Q: The target is a DUF2203 family protein from Bacteria candidate phyla, with this sequence: MERIRNKIFSVEEANHMIPYLTQAMGSLTTMAREIGALQREMKVLGAIESSGATSRNQDVRSLRENEARCARLLEEFRAALQEVASNGCVLRDLDLGLVDFYTMARDRVVCLCWRIGEPRVMHWHPTDEGFSGRRPLAELP

The starting minibinder is: DEEDEDFEEEVEDFLRYFRYLKKNNKKPSEKNLLFFVVVFFEATPDRELLEAFIELLFEYFGGDNPFAVFLLDFLLR

Computed backbone of the complex, before any changes:
């Protein structure tokens, strides 16, 4: 799998990624929710089995089915993250919906910074800073 | 080396997020916990670095976070 860590984006190229990133983060959110629901169900089924009060074949099969489904969802989550990275996009935070794009400003690499909900890339920051250090795009040297 | 720098970068991002949550008295989401755990497992195959991350995770979320324990058990199998 090619590592696109070194891809350099223009602002226009980064803006073109926004619909894809919005959909990708939505999918990641859905998968995380499903994994959480499976974890809670498996915790209940495990407690029933350990209690010895009822050890039904259906409960054991349900636990194993949930484990298998969770493994597939984790792999899908991982693969979706890898796909975002393969496009050269750096997903920083799923709650805030933060994505960085490496860009060249004069003769140094910095990060264009986009947050889900923003209509376009409007901020940047140095590579050694993060969201808290982001600055308006107009200030880019 | 490059893989160690990737892992260190991810740790710094996590610490920034953690400090933000504490300052704003917010709880972490299961979504972000999953995201950081998967990213860290992808960032390095080095078991010692993963163990350091696990300790950092438990310091942040507490050792009794059921979702964190579940994820680590599942991924370390």
């Amino acid at each position: 799998m090619e590592r696109i860590r070194n891809k350099i984006f223009s602002v226009e190229e980064a803006n073109h990624m926004i619909p894809y990133l919005t959909q990708a983060m939505g999918s990641l959110t859905t998968m995380a929710r499903e994994i959480g629901a499976l974890q809670r169900e498996m915790k209940v089924l495990g407690a029933i089995e350990s209690s010895g009060a009822t050890s039904r074949n259906q409960d054991v099969r349900s636990l194993r089915e949930n484990e298998a489904r969770c493994a597939r969802l984790l792999e899908e989550f991982r693969a979706a993250l890898q796909e975002v990275a393969s496009n050269g996009c750096v997903l920083r935070d799923l709650d805030l919906g933060l994505v960085d794009f490496y860009t060249m400003a004069r003769d140094r690499v910095v990060c264009l910074c986009w947050r889900i909900g923003e209509p376009r890339v409007m901020h940047w920051h140095p590579t050694d800073e993060g969201f808290s250090g982001r600055r308006p795009l107009a200030e880019l040297p | 080396d490059e893989e160690d720098e990737d892992f260190e970068e991810e740790v710094e991002d996590f610490l920034r997020y953690f400090r933000y949550l504490k300052k704003n008295n917010k709880k972490p989401s299961e979504k972000n916990l999953l995201f950081f755990v998967v990213v860290f497992f992808e960032a390095t195959p080095d078991r010692e670095l993963l163990e350091a991350f696990i300790e950092l995770l438990f310091e942040y979320f507490g050792g009794d976070n059921p979702f964190a324990v579940f994820l680590l058990d599942f991924l370390l199998r």

A: All structures and binding effects here are model predictions, and experiments might show otherwise.

Q: What does Glu30Lys/Phe35Asp/Pro66Val do to the binder?

A: Glu30 forms a salt bridge with target Arg40, Phe35 packs against target Leu81, Leu91, Arg92 and Leu94, and Pro66 grazes target Gln39 and Lys43. The mutant is predicted to bind far more weakly, with no reliable bound arrangement. A lysine facing arginine and a carboxylate among leucines are both plausible causes.

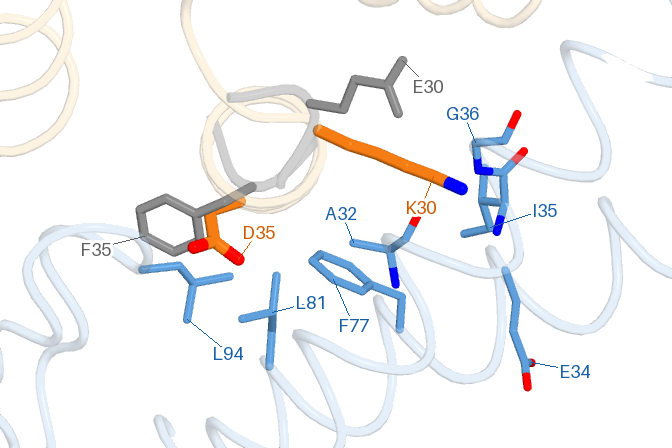
Phe35Asp and Glu30Lys, overlaid on the earlier pose near target Ala32, Phe77, Leu81 and Leu94, with old side chains gray, new ones orange and target residues blue. These views use one predicted model apiece and draw its polar contacts as dashes; the discussion ignores those that don't recur across predictions.

Q: What about Phe41Tyr?

A: Phe41, in the binder's second helix, has no consistent target contact. The swap is predicted to be tolerated, with little change. Tyrosine makes no lasting contact either, and the starting design remains the baseline.

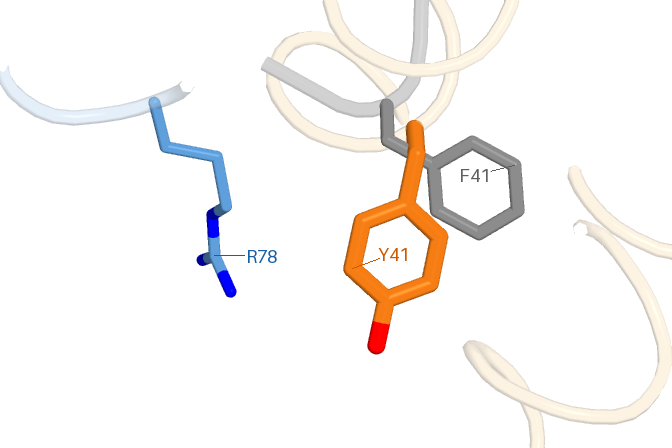
Phe41Tyr beside target Arg78.

Q: How does Leu34His/Glu42Ser/Phe67Met fare?

A: Leu34 rests on target Ala32 and Phe77, Glu42 packs and pairs with target Arg78, and Phe67 covers target Ile35, Gly36 and Gln39. Together the swaps are predicted to be severely damaging. No dependable pose emerges, perhaps because two nonpolar contacts and a salt bridge are disturbed at once.

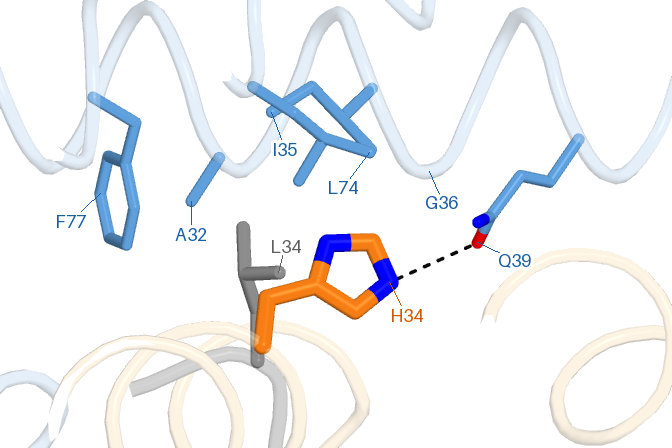
Leu34His near target Ala32, Ile35 and Phe77.

Q: And Ala43Met?

A: Ala43, also in the second helix, makes no stable contact with the target. This swap is expected to enhance affinity, and it enters the baseline. Methionine does not engage the target either, but elsewhere Tyr17 gains a hydrogen bond to target Asp93, Tyr20 packs on target Ser132, and the Ser29 backbone bonds to target Asp95. The effect may be indirect, through how the binder's helices settle.

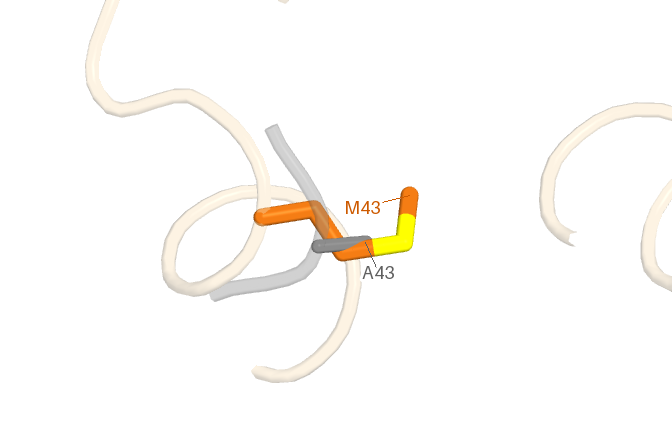
Ala43Met, with no target residue close enough to draw.

Q: What happens with Glu10Asp/Asp13Arg/Val38Ser?

A: In the first helix, Glu10 and Asp13 only brush target Arg3 and Arg92, respectively. Val38, in the second, packs against target Phe77, Arg78 and Leu81. The combination is predicted to impair binding greatly. Asp10 has no steady partner, Arg13 puts positive charge near target Arg92, and Ser38 loses target Leu81. The Tyr17 and Tyr20 contacts just gained also disappear. Repulsion and poorer nonpolar packing probably share the blame.

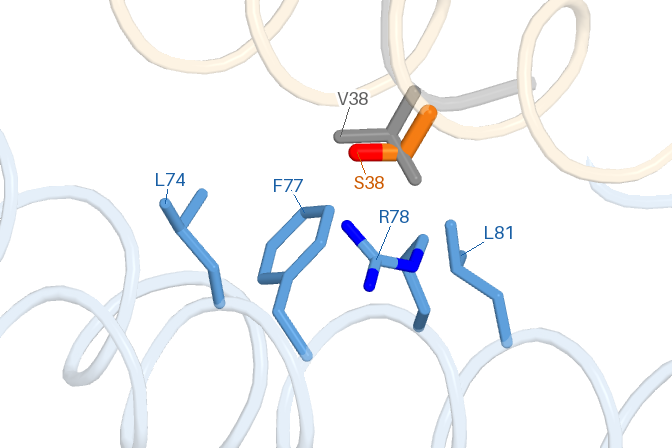
Val38Ser among target Leu74, Phe77, Arg78 and Leu81.

Q: What is the prediction for Leu34Val/Pro66Leu/Phe74Val?

A: Leu34 sits on target Ala32 and Phe77, and Pro66 skims target Gln39. Phe74, in the fourth helix, spans target Met42, Glu67, Cys70, Ala71 and Leu74. This mutant is predicted to bind more tightly and becomes the baseline. Val34 keeps both partners, Leu66 lightly touches target Gln39 and Lys43, and Val74 retains only target Cys70, Ala71 and Leu74. Smaller side chains may let the helices seat better, or replacing proline may steady the fourth helix, but no single swap can be credited.

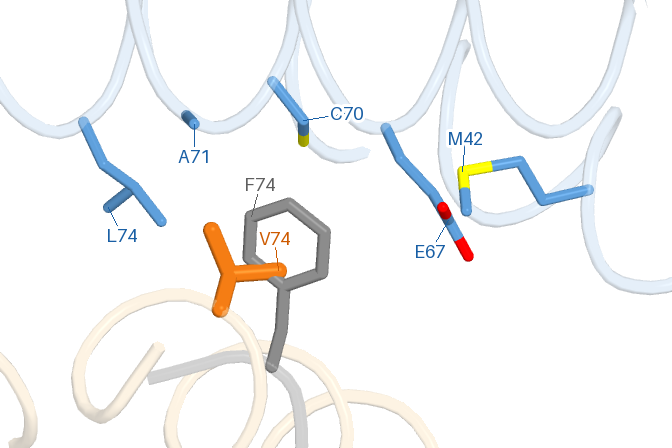
Phe74Val near target Met42, Glu67, Cys70, Ala71 and Leu74.

Q: Where does Glu30Leu/Asn32Arg/Phe70Ser lead?

A: Glu30 pairs with target Arg40. Asn32 hydrogen-bonds to target Asp93 and Asp95 and to the backbone of target Leu94 and Asp95, while Phe70 packs on target Gln39, Met42 and Cys70. The swaps are expected to reduce affinity sharply, and no convincing complex forms. Arginine might seem suited to the aspartates, but it is probably too long to reproduce asparagine's bonds. The missing salt bridge or ring could matter as much.

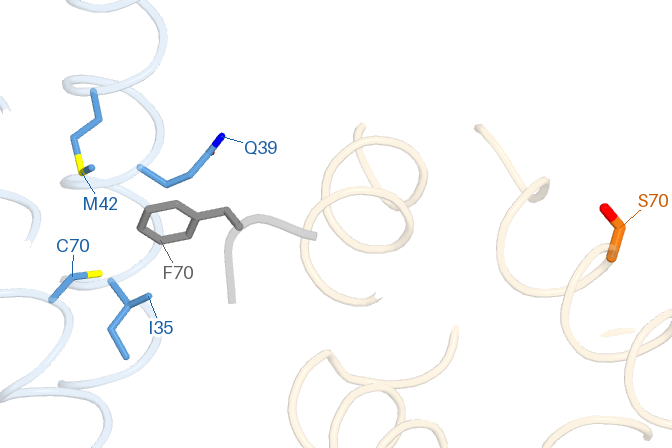
Phe70Ser, overlaid on the earlier pose near target Ile35, Gln39, Met42 and Cys70.

Q: What does Leu75Gln do?

A: Leu75, near the end of the fourth helix, packs against target Leu74. The swap is predicted to be damaging. Glutamine hardly reaches that leucine, and although Phe35 and Glu42 gain packing, Lys31 loses its packing on target Asp95 and Phe41 on target Arg78. A polar amide is likely a poorer partner for this nonpolar spot.

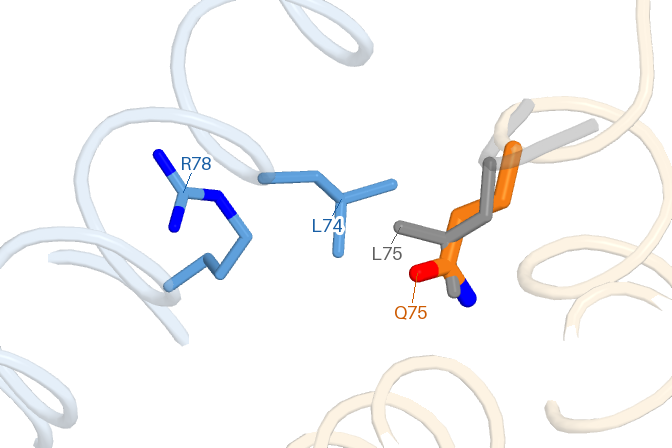
Leu75Gln beside target Leu74 and Arg78.

Q: How about Arg16Gly/Phe67Leu/Phe70Ser?

A: Arg16 hydrogen-bonds to the backbone of target Asp128. Phe67 lies over target Ile35, Gly36 and Gln39, and Phe70 over target Gln39, Met42 and Cys70. The mutant is predicted to bind much more weakly. Gly16 loses the bond, Leu67 keeps only target Gln39, and Ser70 trades its packing for a hydrogen bond to that glutamine. New contacts elsewhere, including a salt bridge from Lys31 to target Asp95, apparently cannot compensate. Losing both rings is a likely cause, though glycine may also loosen the first helix.

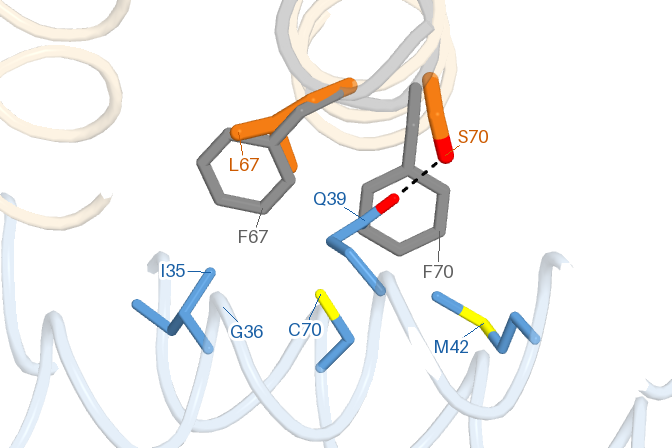
Phe70Ser and Phe67Leu against target Ile35, Gly36, Gln39, Met42 and Cys70.

Q: What does Phe41Tyr do on the current baseline?

A: Here Phe41 packs on target Arg78. The swap is predicted to be tolerated, leaving binding about the same, and is not kept. Tyrosine makes the same contact, which suggests the hydroxyl adds little to the ring.

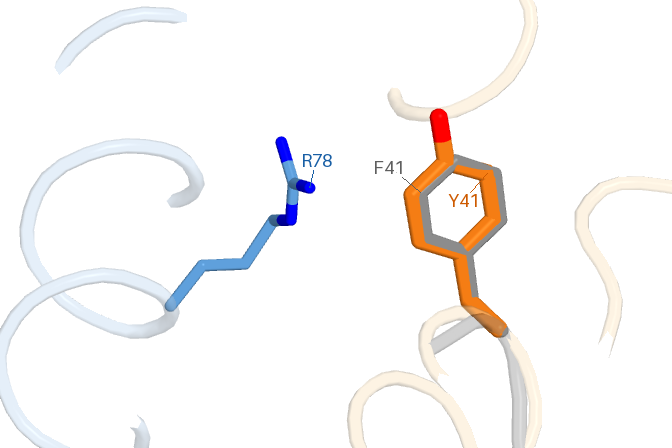
Phe41Tyr next to target Arg78.

Q: And Thr44Ile?

A: Thr44 lies in the loop after the second helix, without a regular target partner. The swap is predicted to impair binding. Isoleucine has no such partner either, while Phe35 gains packing on target Phe77 and loses it on target Asp93. These contacts do not clearly explain the result.

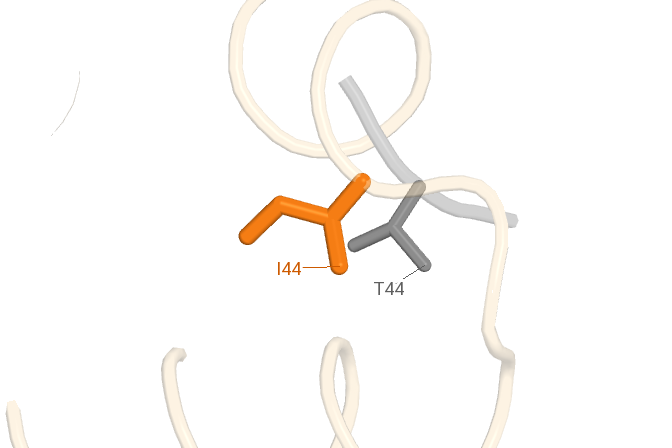
Thr44Ile, with no target residue near enough to show.

Q: What follows from Val38Leu?

A: Val38 nestles against target Phe77, Arg78 and Leu81. Leucine here is expected to reduce affinity. It touches the same residues, but Val34 loses contact with target Ala32, so the longer side chain may nudge the helix out of place.

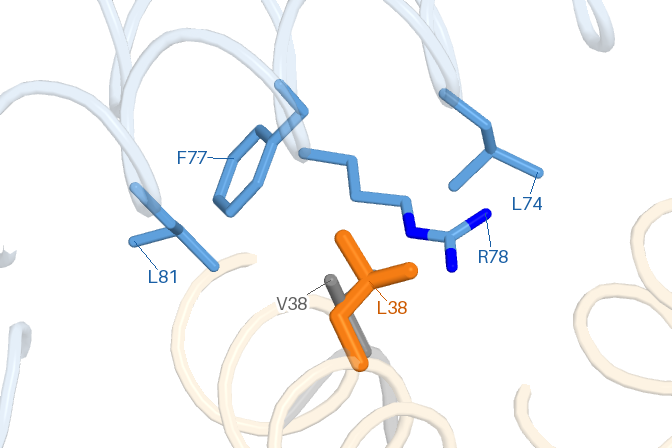
Val38Leu among target Leu74, Phe77, Arg78 and Leu81.

Q: What about Ser29Asn/Asn32Lys/Leu71Ile?

A: Ser29 hydrogen-bonds to target Asp95 through both side chain and backbone, Asn32 bonds along the target's Asp93 to Asp95 stretch, and Leu71 packs on target Leu74. The set is predicted to be highly damaging, leaving no trustworthy pose. Disruption of the polar network around target Asp95 is a reasonable guess, though Ile71 may contribute.

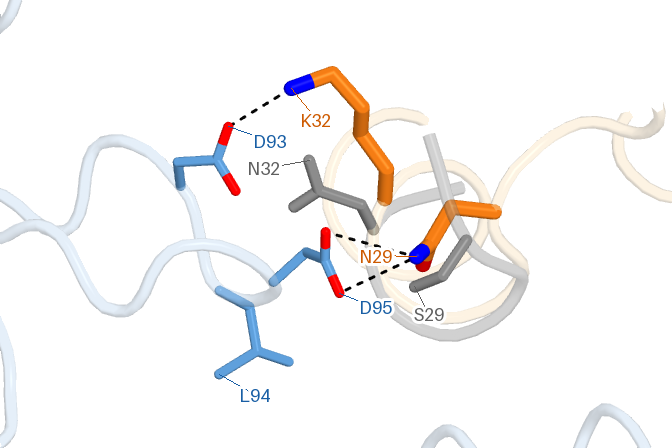
Asn32Lys and Ser29Asn near target Asp93, Leu94 and Asp95.

Q: How does Tyr20Phe/Glu30Val/Phe35Tyr come out?

A: Tyr20 packs on target Phe131 and Ser132, and Glu30 pairs with target Arg40. Phe35 fits among target Leu81 and the residues from Leu91 to Leu94. Binding is predicted to be far weaker, and the binder finds no well-defined placement. The salt bridge is no longer possible, and a hydroxyl at position 35 may be hard to bury, but the effects cannot be separated.

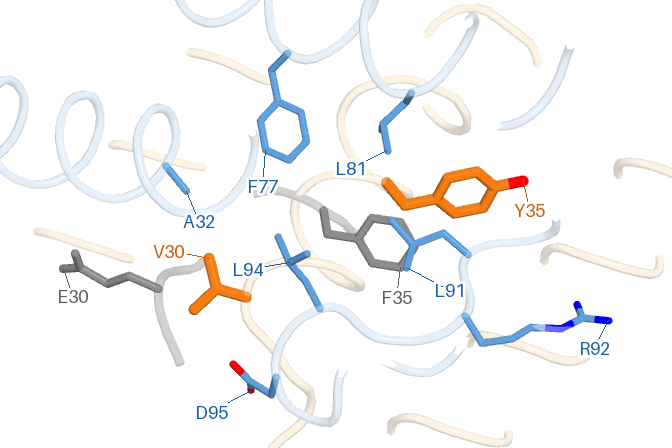
Phe35Tyr and Glu30Val, overlaid on the earlier pose near target Ala32, Leu81, Leu91 and Leu94.

Q: And Arg16Gln/Asn32Glu/Phe35Tyr?

A: Arg16 bonds to the backbone of target Asp128, Asn32 to target Asp93, Leu94 and Asp95, and Phe35 fills the neighboring leucine-rich site. These swaps are expected to reduce affinity drastically, with no credible docked structure. Glutamate would bring negative charge toward two aspartates, though the other swaps could also hurt.

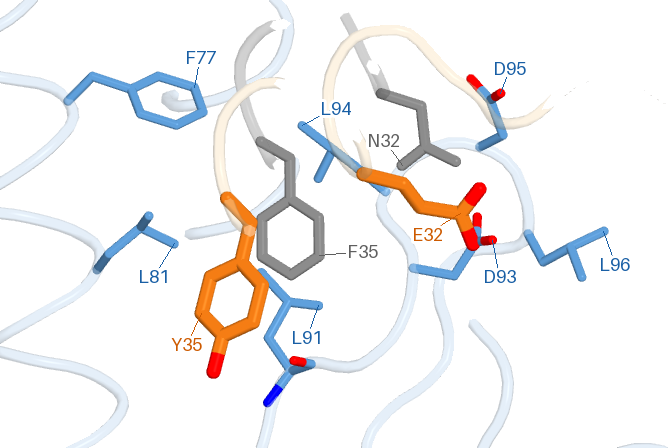
Phe35Tyr and Asn32Glu, overlaid on the earlier pose near target Leu81, Leu91, Asp93, Leu94 and Asp95.

Q: What does Ser29His do?

A: Ser29, in the loop before the second helix, bonds to target Asp95 through its hydroxyl and its backbone. The mutant is predicted to bind more weakly. Histidine keeps the backbone bond but merely packs on the aspartate with its side chain. Glu30 gains packing on target Gly36, and Phe35 loses it on target Asp93. The small hydroxyl probably supplies a bond that the ring is not placed to make.

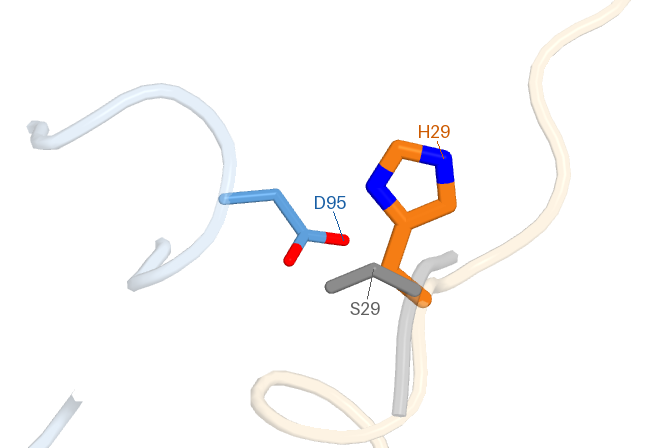
Ser29His beside target Asp95.

Q: What about Asn32Glu alone?

A: Asn32 packs on target Leu94 and Asp95, bonds to their backbone, and bonds to target Asp93 and Asp95. This single swap is predicted to impair binding severely. No reliable pose remains, probably because glutamate cannot donate the amide's hydrogen bonds and repels the aspartates. It could account for the loss with Arg16Gln/Asn32Glu/Phe35Tyr, so that mutant says little about its other swaps.

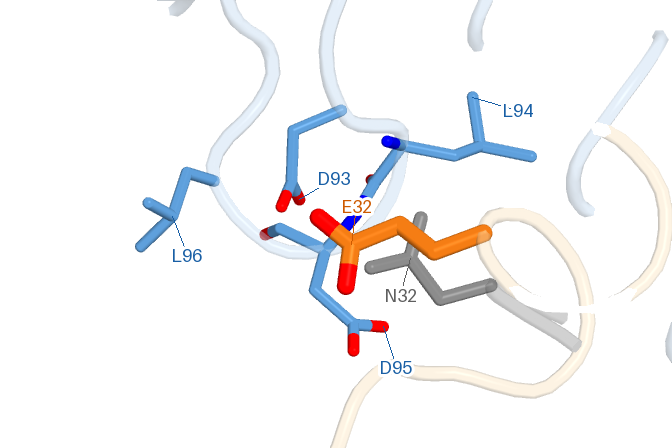
Asn32Glu, overlaid on the earlier pose near target Asp93, Leu94, Asp95 and Leu96.

Q: Which design is best overall?

A: The one carrying Leu34Val/Ala43Met/Pro66Leu/Phe74Val, which is predicted to bind far more tightly than the start, with a confidently modelled interface. Its sequence is: DEEDEDFEEEVEDFLRYFRYLKKNNKKPSEKNLVFFVVVFFEMTPDRELLEAFIELLFEYFGGDNLFAVFLLDVLLR

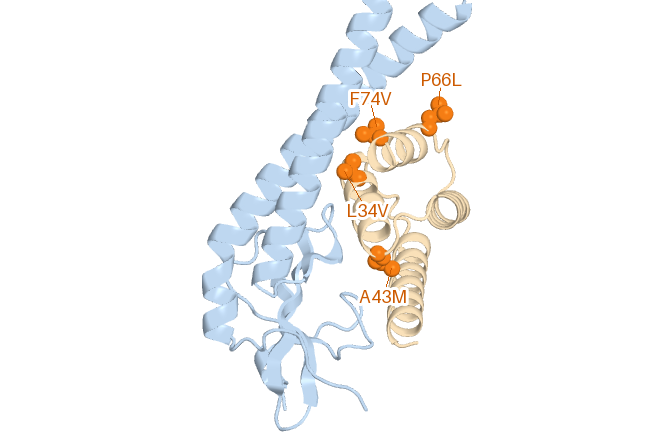
The final complex, with the target pale blue, the binder pale orange and side chains that differ from the start as orange spheres.

Q: What does this target want from a binder?

A: The predictions favor small hydrogen-bond donors facing target Asp93 to Asp95, above all the binder's Asn32, supported by Ser29. Beside them, they favor a nonpolar face on the second helix, with Val34, Phe35 and Val38 covering target Ala32, Phe77, Leu81, Leu91 and Leu94. Size matters at position 38, where valine is preferred to leucine.

On the fourth helix, the favored design sets Phe67 and Phe70 against the target's Ile35 to Met42 stretch, and Leu71, Val74 and Leu75 around target Leu74. Its Glu30, Glu42 and Arg77 pair with target Arg40, Arg78 and Glu67, respectively, while Arg16, Tyr17 and Tyr20 add contacts from the first helix. Away from the contacts, methionine is favored over alanine at 43 and threonine over isoleucine at 44, and either phenylalanine or tyrosine suits 41.

The predictions argue most directly against glutamate at 32, histidine at 29 and glutamine at 75. Less certainly, since the evidence comes from combined swaps, they argue against replacing Phe35, shrinking Phe67 and Phe70, removing the acid at 30, or placing positive charge near target Arg92.